Side-chain swaps in a minibinder against L-2-amino-thiazoline-4-carboxylic acid hydrolase

The target is L-2-amino-thiazoline-4-carboxylic acid hydrolase from Methanosarcinales, and the sequence used may be one domain of it. The site lies mainly on beta strands, where hydrophobic and aromatic side chains sit among charged ones, and extends into nearby loops. The binder has 64 residues. All structures and binding effects described here are computed, not measured.

Target sequence: MGDDEIMEDERYSRVGEAYIVRRLAKTIADELGEETAEKIMYNAGRSLGEDFAAKKGGVYDPAEALAILRAHTVRSDSYSIDMVDGYVGKDENFVAIVKIENCVVQRIIGQEFKKRPLLCRFSRGYIEGALSKLTGLDVKERVFKSENEPFPTCHGRITFSKRKE

Starting binder: MSEERRRRLRERLRELAREHGIPLPDSDSRISIQEAARFNRIAAAHRPDDVPEDDYKDVVDELL

This is the structural model for those sequences.
């Protein structure tokens, strides 16, 4: 297992960064309370996701934006996010049902999904921020199921709605 | 939303799943992502006009 090889092919793991964020999240929760920590984690993730999208530039439809996000998250060894189905609901909102696999949060935390880890708030912020910026829409992401067998998988729903102005 | 309205929505959604052959999970069963996606689409198509989308999604998630 060659941990020293990450620099040579531009693929790299974000496991170390996720571990640092986890420790910061715990410290924030211990000092300021869980609710405050959740808000901070979400906002930090959202800011970073928006920065990614701003650097990418352009405006895309929801399916294109998801593909762009997927390419980025796979390249950074964070997770893969795949749209299993997409449909337009009654309110003209686009809804994507997604499968999220090999999530770095589950790899770091292991079996603990009875308590929603603070890192999941960061990830939700990132996804919502990146996709919102890439599409110009309001984006809400919710994981409605998580499984560890045969390997870590989350099932999510991402809703893209027109912004109120 | 009242508890009675919520209960009736759950009952209706279970009936919809049964009508469409979707095996909603219970204590010993799991639902595949393909089945969950199909249920999400079917449930969305049947949302009553007077039920806000966020409230409805909460009920759908209770069944998944």
């Amino acid at each position: 297992m060659g941990d020293d090889e990450i620099m040579e092919d531009e693929r790299y793991s974000r496991v170390g960064e996720a571990y640092i964020v986890r420790r910061l999240a715990k410290t924030i929760a211990d000092e300021l309370g869980e609710e405050t920590a959740e808000k901070i984690m979400y906002n930090a993730g959202r800011s970073l996701g928006e920065d990614f999208a701003a650097k990418k530039g352009g405006v895309y439809d929801p399916a294109e934006a998801l593909a762009i996000l997927r390419a980025h998250t796979v390249r950074s060894d964070s997770y893969s996010i795949d749209m299993v189905d997409g449909y337009v609901g009654k309110d003209e909102n686009f809804v994507a049902i997604v499968k999220i696999e090999n999530c770095v949060v589950q790899r770091i935390i292991g079996q603990e999904f009875k308590k929603r880890p603070l890192l999941c708030r960061f990830s939700r912020g990132y996804i919502e921020g990146a996709l919102s910026k890439l599409t110009g829409l309001d984006v809400k992401e919710r994981v409605f199921k998580s499984e560890n067998e045969p390997f870590p998988t989350c099932h999510g729903r991402i809703t893209f709605s027109k912004r109120k102005e | 939303m009242s508890e009675e309205r919520r209960r009736r929505l759950r009952e209706r959604l279970r009936e919809l799943a049964r009508e469409h052959g979707i095996p909603l999970p219970d204590s010993d069963s799991r639902i595949s992502i393909q089945e969950a996606a199909r249920f999400n689409r079917i449930a969305a198509a049947h949302r009553p006009d007077d039920v806000p989308e966020d409230d409805y999604k909460d009920v759908v998630d209770e069944l998944l």

Each step modifies the current lead, initially the starting binder. Swaps always refer to the binder, and residues numbered above 64 belong to the target.

Step 1 makes p.Ala37Arg in helix 2, and computed binding goes down sharply. Ala37 rests against target Ile97, whereas the variant cannot be placed reliably. A long, charged side chain probably fits poorly where a methyl group meets a hydrophobic surface.

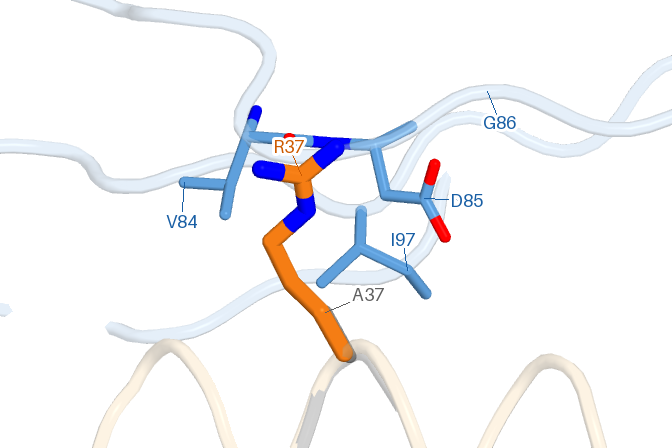
The p.Ala37Arg variant laid onto the earlier pose, with the old side chain gray, the new one orange and target Val84, Asp85, Gly86 and Ile97 blue. In every panel, a dashed line is a polar contact in that particular model; the description keeps to bonds found in a majority of the models.

Step 2, p.Arg30Ile/p.Ile33Lys, is predicted to bind far worse. Loop residue Arg30 only grazes the target, while Ile33 in helix 2 packs against target Val84 and His155. The variant has no dependable pose. Putting a charge into that packing is a likely cause, but the two swaps are not tested separately.

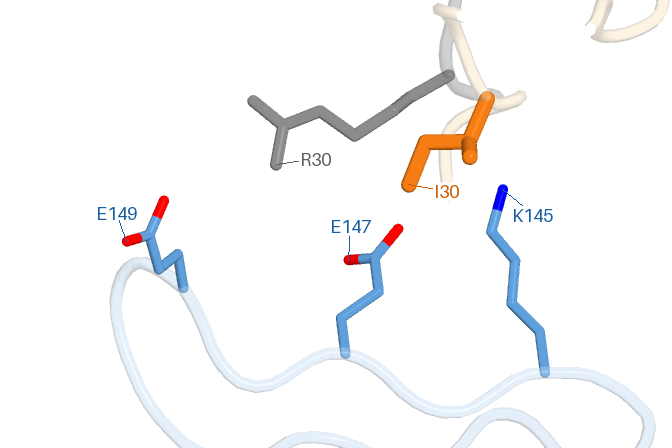
The p.Arg30Ile swap laid onto the earlier pose, near target Lys145, Glu147 and Glu149.

With p.Arg47Lys in step 3, predicted affinity is about unchanged. This loop position keeps its backbone hydrogen bond to target Lys90 but loses its salt bridge to Asp91, and binder Ala37 gains contact with target Asp85. The salt bridge appears dispensable. The current lead keeps its arginine.

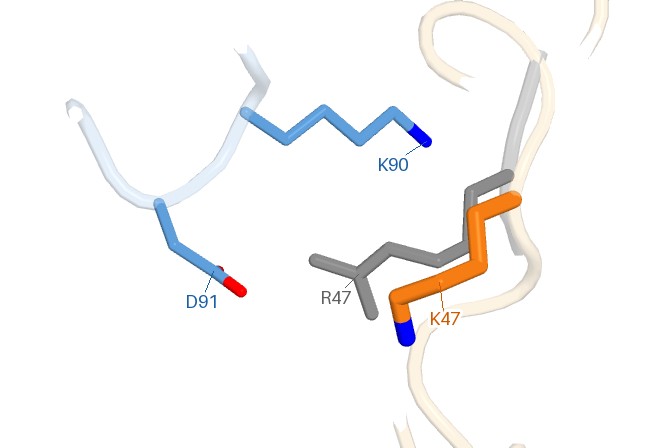
The p.Arg47Lys swap beside target Lys90 and Asp91.

Step 4 introduces p.Asn40Phe in helix 2, and predicted affinity decreases. Asn40 lies against target Ile97, hydrogen-bonds to Arg157 and makes a backbone hydrogen bond to Tyr87. The variant's placement is uncertain, but a phenyl ring cannot replace the amide's hydrogen bonding and may be too bulky.

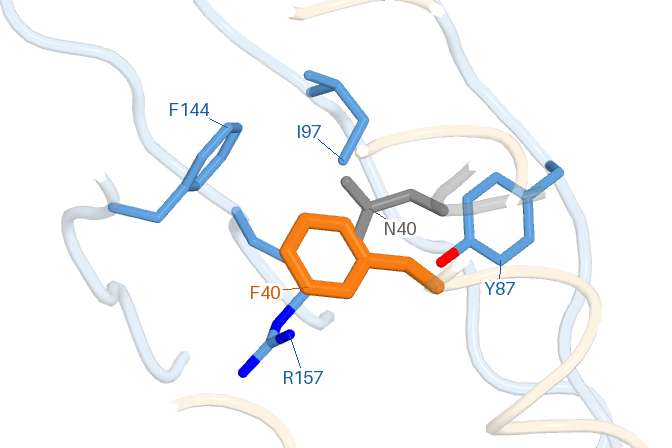
The p.Asn40Phe swap among target Tyr87, Ile97, Phe144 and Arg157.

In step 5, p.Ala37Trp/p.Arg41Tyr sends computed binding far down. In the current lead, Ala37 meets target Ile97, and Arg41, a helical turn away, forms a salt bridge with Asp85, hydrogen-bonds to the Gly86 backbone and leans on Tyr87. No reliable complex emerges for the variant. Crowding at position 37, loss of charge at 41, or both could be responsible.

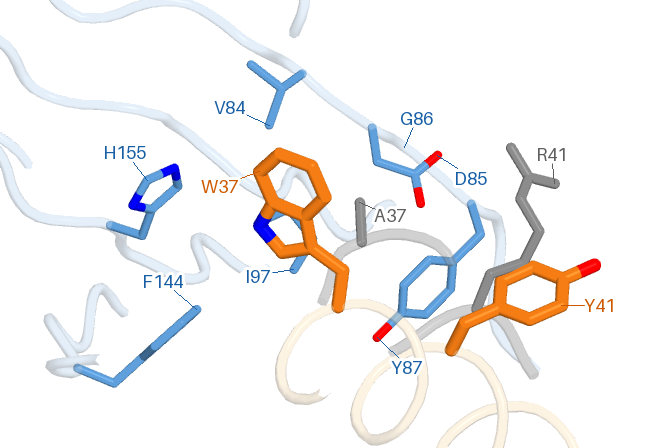
The p.Ala37Trp/p.Arg41Tyr swaps with target residues including Asp85, Gly86, Tyr87 and Ile97.

Step 6 combines two loop swaps, p.Pro25Leu/p.Arg47Ile, and is predicted to bind worse. Pro25 only brushes target Lys145, while Arg47 engages Lys90 and Asp91. The new contacts cannot be assigned with confidence. Losing proline's rigidity or placing a branched hydrophobic group beside charged residues might each contribute.

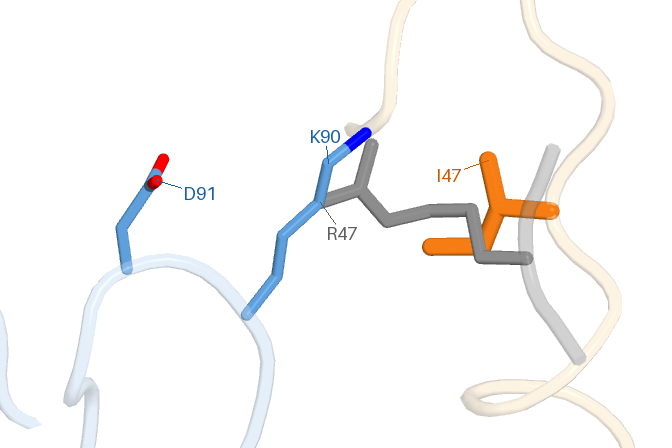
The p.Arg47Ile swap beside target Lys90 and Asp91.

Step 7 makes p.Asp61Glu in helix 3, and predicted affinity decreases greatly. Asp61 forms salt bridges with target Arg142 and Arg157 and sits against Phe144. Glutamate keeps the charge, yet the variant finds no convincing pose, which suggests that the reach of the carboxylate matters.

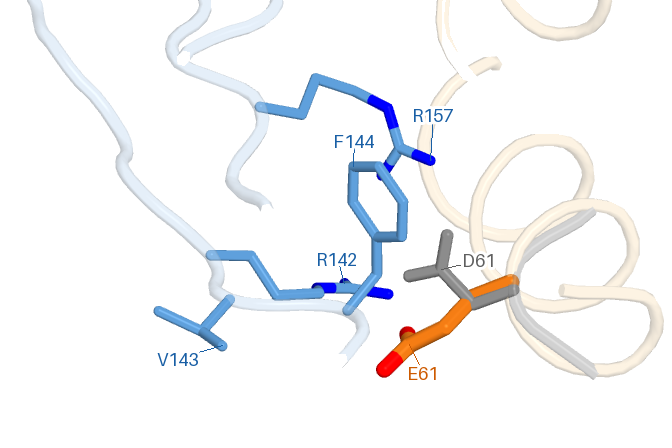
The p.Asp61Glu variant laid onto the earlier pose, with target Arg142, Val143, Phe144 and Arg157.

With p.Asp61Thr in step 8, computed binding goes down. The variant's pose is uncertain. Threonine is close to aspartate in size but neutral, so it presumably cannot replace the charge pairing with the target arginines.

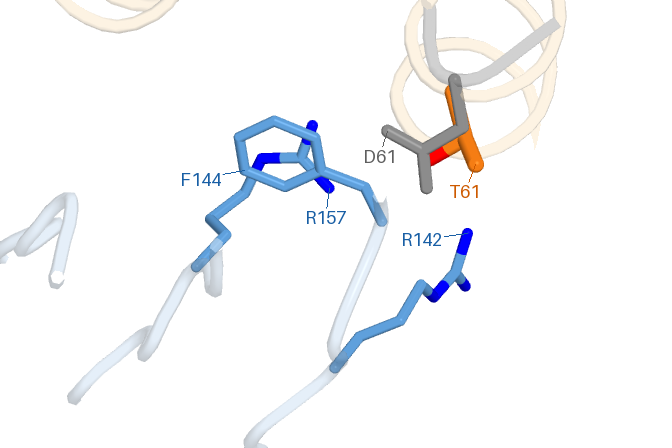
The p.Asp61Thr variant laid onto the earlier pose, with target Arg142, Phe144 and Arg157.

Step 9, p.Asp54Glu in helix 3, leaves computed binding about level. The salt bridge to target Lys140 gives way to a glancing contact with Arg142, while binder Asp49 gains a salt bridge to target Lys90. These changes may offset each other, and the swap is not kept.

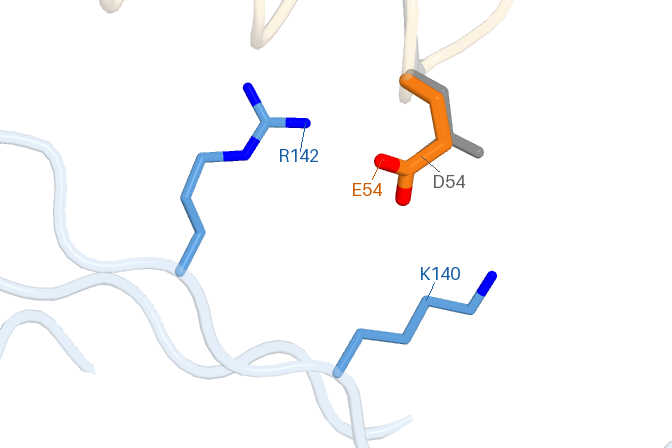
The p.Asp54Glu swap near target Lys140 and Arg142.

In step 10, p.Asp61Tyr is predicted to bind much worse. Tyrosine removes the charge that pairs with target Arg142 and Arg157 and adds a large ring, and the variant cannot be positioned reliably. Together, the three replacements suggest that this position needs both a short side chain and a negative charge.

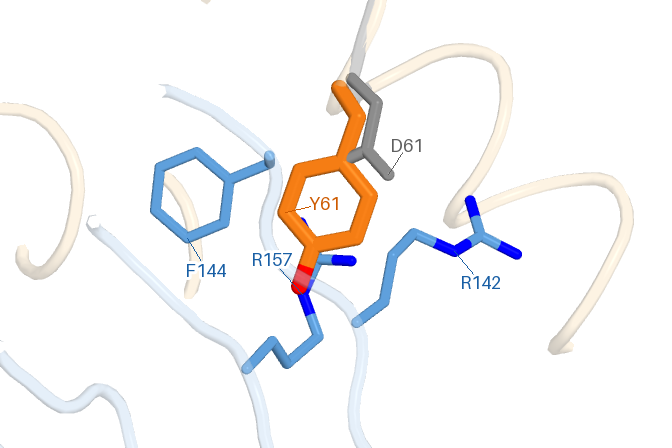
The p.Asp61Tyr variant laid onto the earlier pose, with target Arg142, Phe144 and Arg157.

Step 11 places p.Lys57Trp in helix 3, with essentially no change in predicted affinity. Lys57 lies along target Arg157 and hydrogen-bonds to Thr159, whereas tryptophan loses that bond and packs against both Arg142 and Arg157. Elsewhere, binder Ala37 gains contact with target Asp85 and binder Asp49 pairs with target Lys90, but binder Ala44 leaves target Tyr87. The exchange seems even and is not carried forward.

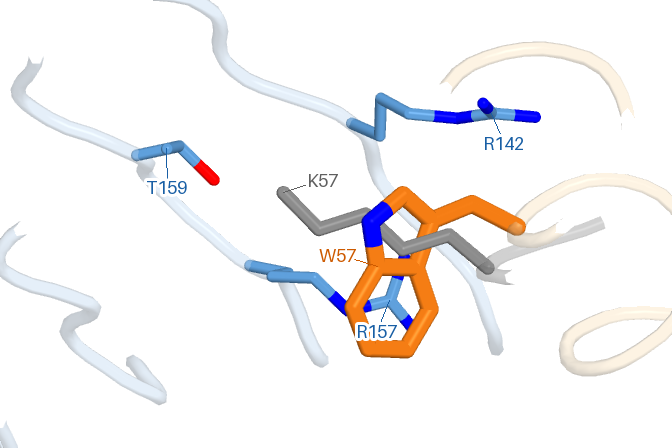
The p.Lys57Trp swap with target Arg142, Arg157 and Thr159.

Step 12 makes p.Lys57Tyr, and predicted affinity increases. Tyrosine still packs against target Arg157 and trades the Thr159 bond for a backbone hydrogen bond to Arg142. The salt bridge from binder Asp49 to target Lys90 also forms, but it brought no net gain in steps 9 and 11. Aromatic rings sit well against arginine, and the smaller ring may fit better than tryptophan, since binder Ala44 keeps its contact. This variant becomes the current lead.

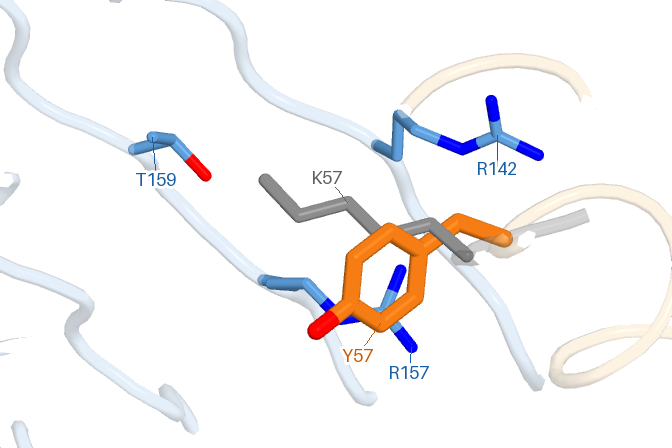
The p.Lys57Tyr swap with target Arg142, Arg157 and Thr159.

With p.Asp28Gly/p.Ala36Ser in step 13, computed binding goes up. Loop position 28 has no lasting target contact before or after. In helix 2, Ser36 keeps alanine's packing against target Phe144 and adds a hydrogen bond to His155. Binder Ile33 and Asn40 gain contacts with target Lys99 and Phe144, respectively, and binder Leu64 gains a backbone hydrogen bond to target Lys145. The small hydroxyl offers a plausible explanation, but glycine may also relax the loop, so neither swap takes the credit alone. Both enter the current lead.

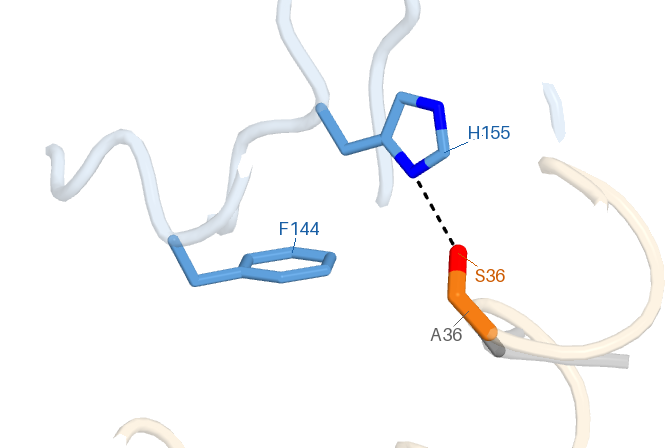
The p.Ala36Ser swap beside target Phe144 and His155.

Step 14, p.Ser29Gly, is predicted to bind better. Ser29 has no stable contact, whereas Gly29 makes a backbone hydrogen bond to target Lys145. Further along the loop, binder Arg30 now packs against target Glu147, and binder Ile31 forms a backbone hydrogen bond to the same residue. Glycine's wider range of backbone angles probably lets the loop settle against the target strand. The swap is carried forward.

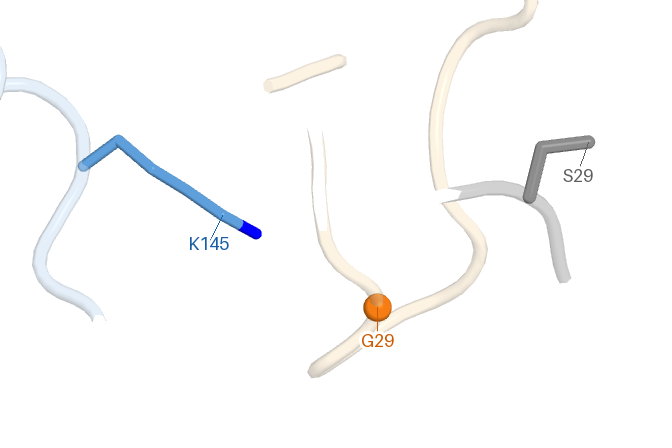
The p.Ser29Gly swap near target Lys145, with the old binder laid onto the new pose.

In step 15, p.Arg47Asn decreases predicted affinity. Arg47 in the current lead makes a backbone hydrogen bond to target Lys90, which asparagine scarcely reaches. Binder Arg30 and Ile31 also lose their contacts with target Glu147, and binder Tyr57 loses its bond to target Arg142. Given the lysine and isoleucine variants, a long, positive side chain may help hold this loop in place.

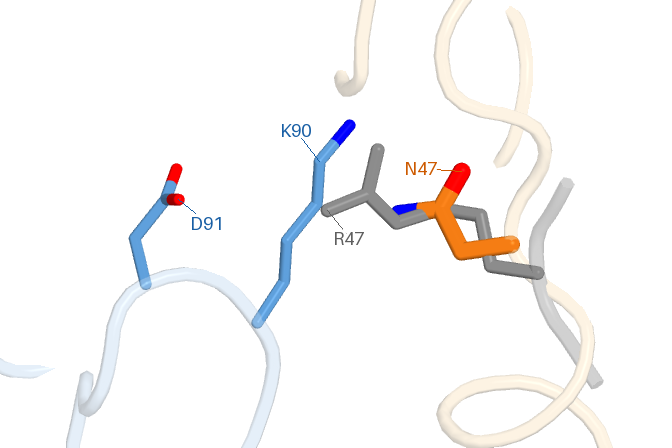
The p.Arg47Asn swap beside target Lys90 and Asp91.

Step 16 makes p.Arg30Pro, and computed binding holds roughly steady. Arg30 rests on target Glu147 and hydrogen-bonds to the Glu149 backbone, while proline only skims Lys145 and Glu147. The contacts do not explain why this loss costs so little. Arg30 stays.

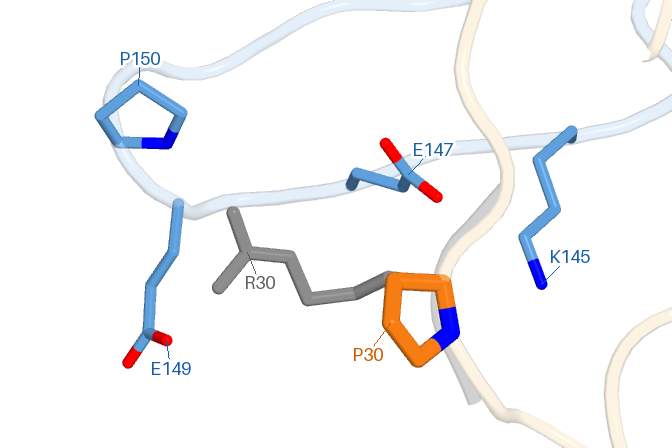
The p.Arg30Pro swap near target Lys145, Glu147, Glu149 and Pro150.

With p.Ile31Ser in step 17, computed binding goes down steeply. Ile31 packs against target Lys145 and makes a backbone hydrogen bond to Glu147. Serine instead hydrogen-bonds to Lys145, while binder Gly29 loses its bond to that residue and binder Arg30 loses target Glu147 and Glu149. Hydrophobic packing along the lysine's carbon chain seems to anchor the loop in a way the new polar bonds cannot.

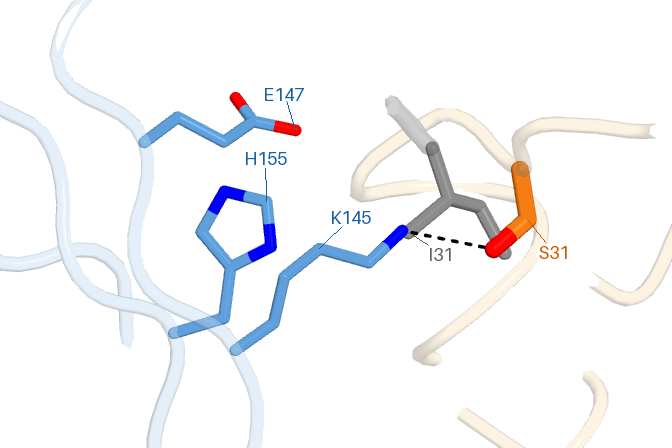
The p.Ile31Ser swap with target Lys145, Glu147 and His155.

Step 18, p.Val60Trp in helix 3, is predicted to bind far worse. Val60 makes only marginal contact with target Arg157, and the variant has no trustworthy pose, so the contacts explain little. The indole may crowd the interface or disturb the binder's own packing.

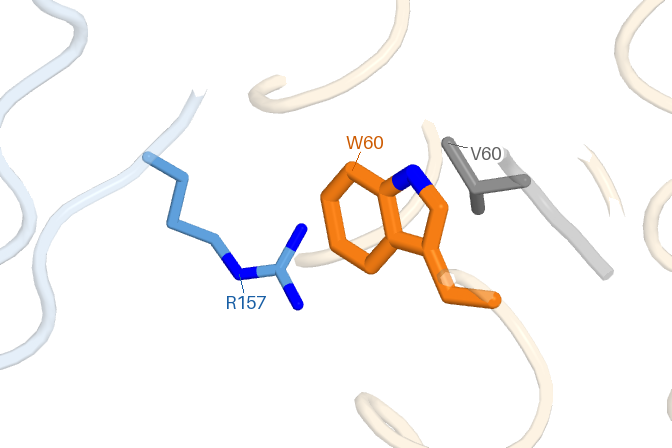
The p.Val60Trp variant laid onto the earlier pose, beside target Arg157.

The best design is the one from step 14, carrying p.Asp28Gly/p.Ser29Gly/p.Ala36Ser/p.Lys57Tyr. It is predicted to bind far better than the starting binder, and its interface is modelled with confidence.

Final binder: MSEERRRRLRERLRELAREHGIPLPDSGGRISIQESARFNRIAAAHRPDDVPEDDYYDVVDELL

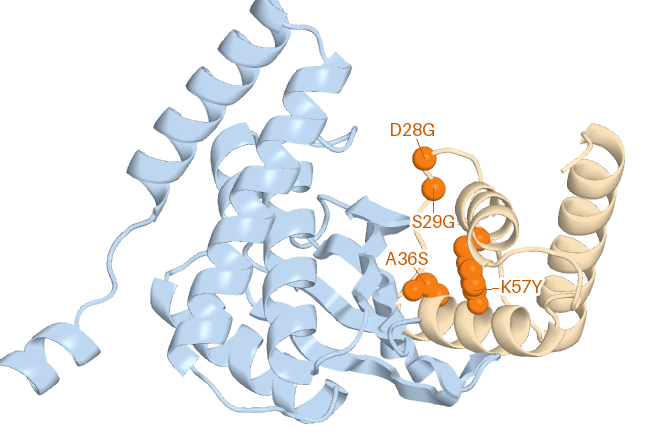
The whole final complex, with the target pale blue, the binder pale orange and the side chains that differ from the start as orange spheres.

The predictions favor a binder that meets this target with two helices and their neighboring loops. In helix 2, they favor hydrophobic Ile33 against target Val84, Lys99 and His155, small residues at 36 and 37 against Phe144 and Ile97, polar Asn40 toward Arg157, and positive Arg41 toward Asp85. Support for positions 33, 36 and 41 comes from contacts and paired swaps only. In helix 3, they favor short, acidic Asp61 pairing with target Arg142 and Arg157, with tyrosine at 57 alongside. In the loops, they favor glycine at 29, a hydrophobic residue at 31 against target Lys145, and arginine or lysine at 47, while positions 30 and 54 appear more tolerant. They disfavor bulky side chains at 37, 40 and 60, a small polar residue at 31, probably a charge at 33, and every tested replacement of Asp61, even glutamate.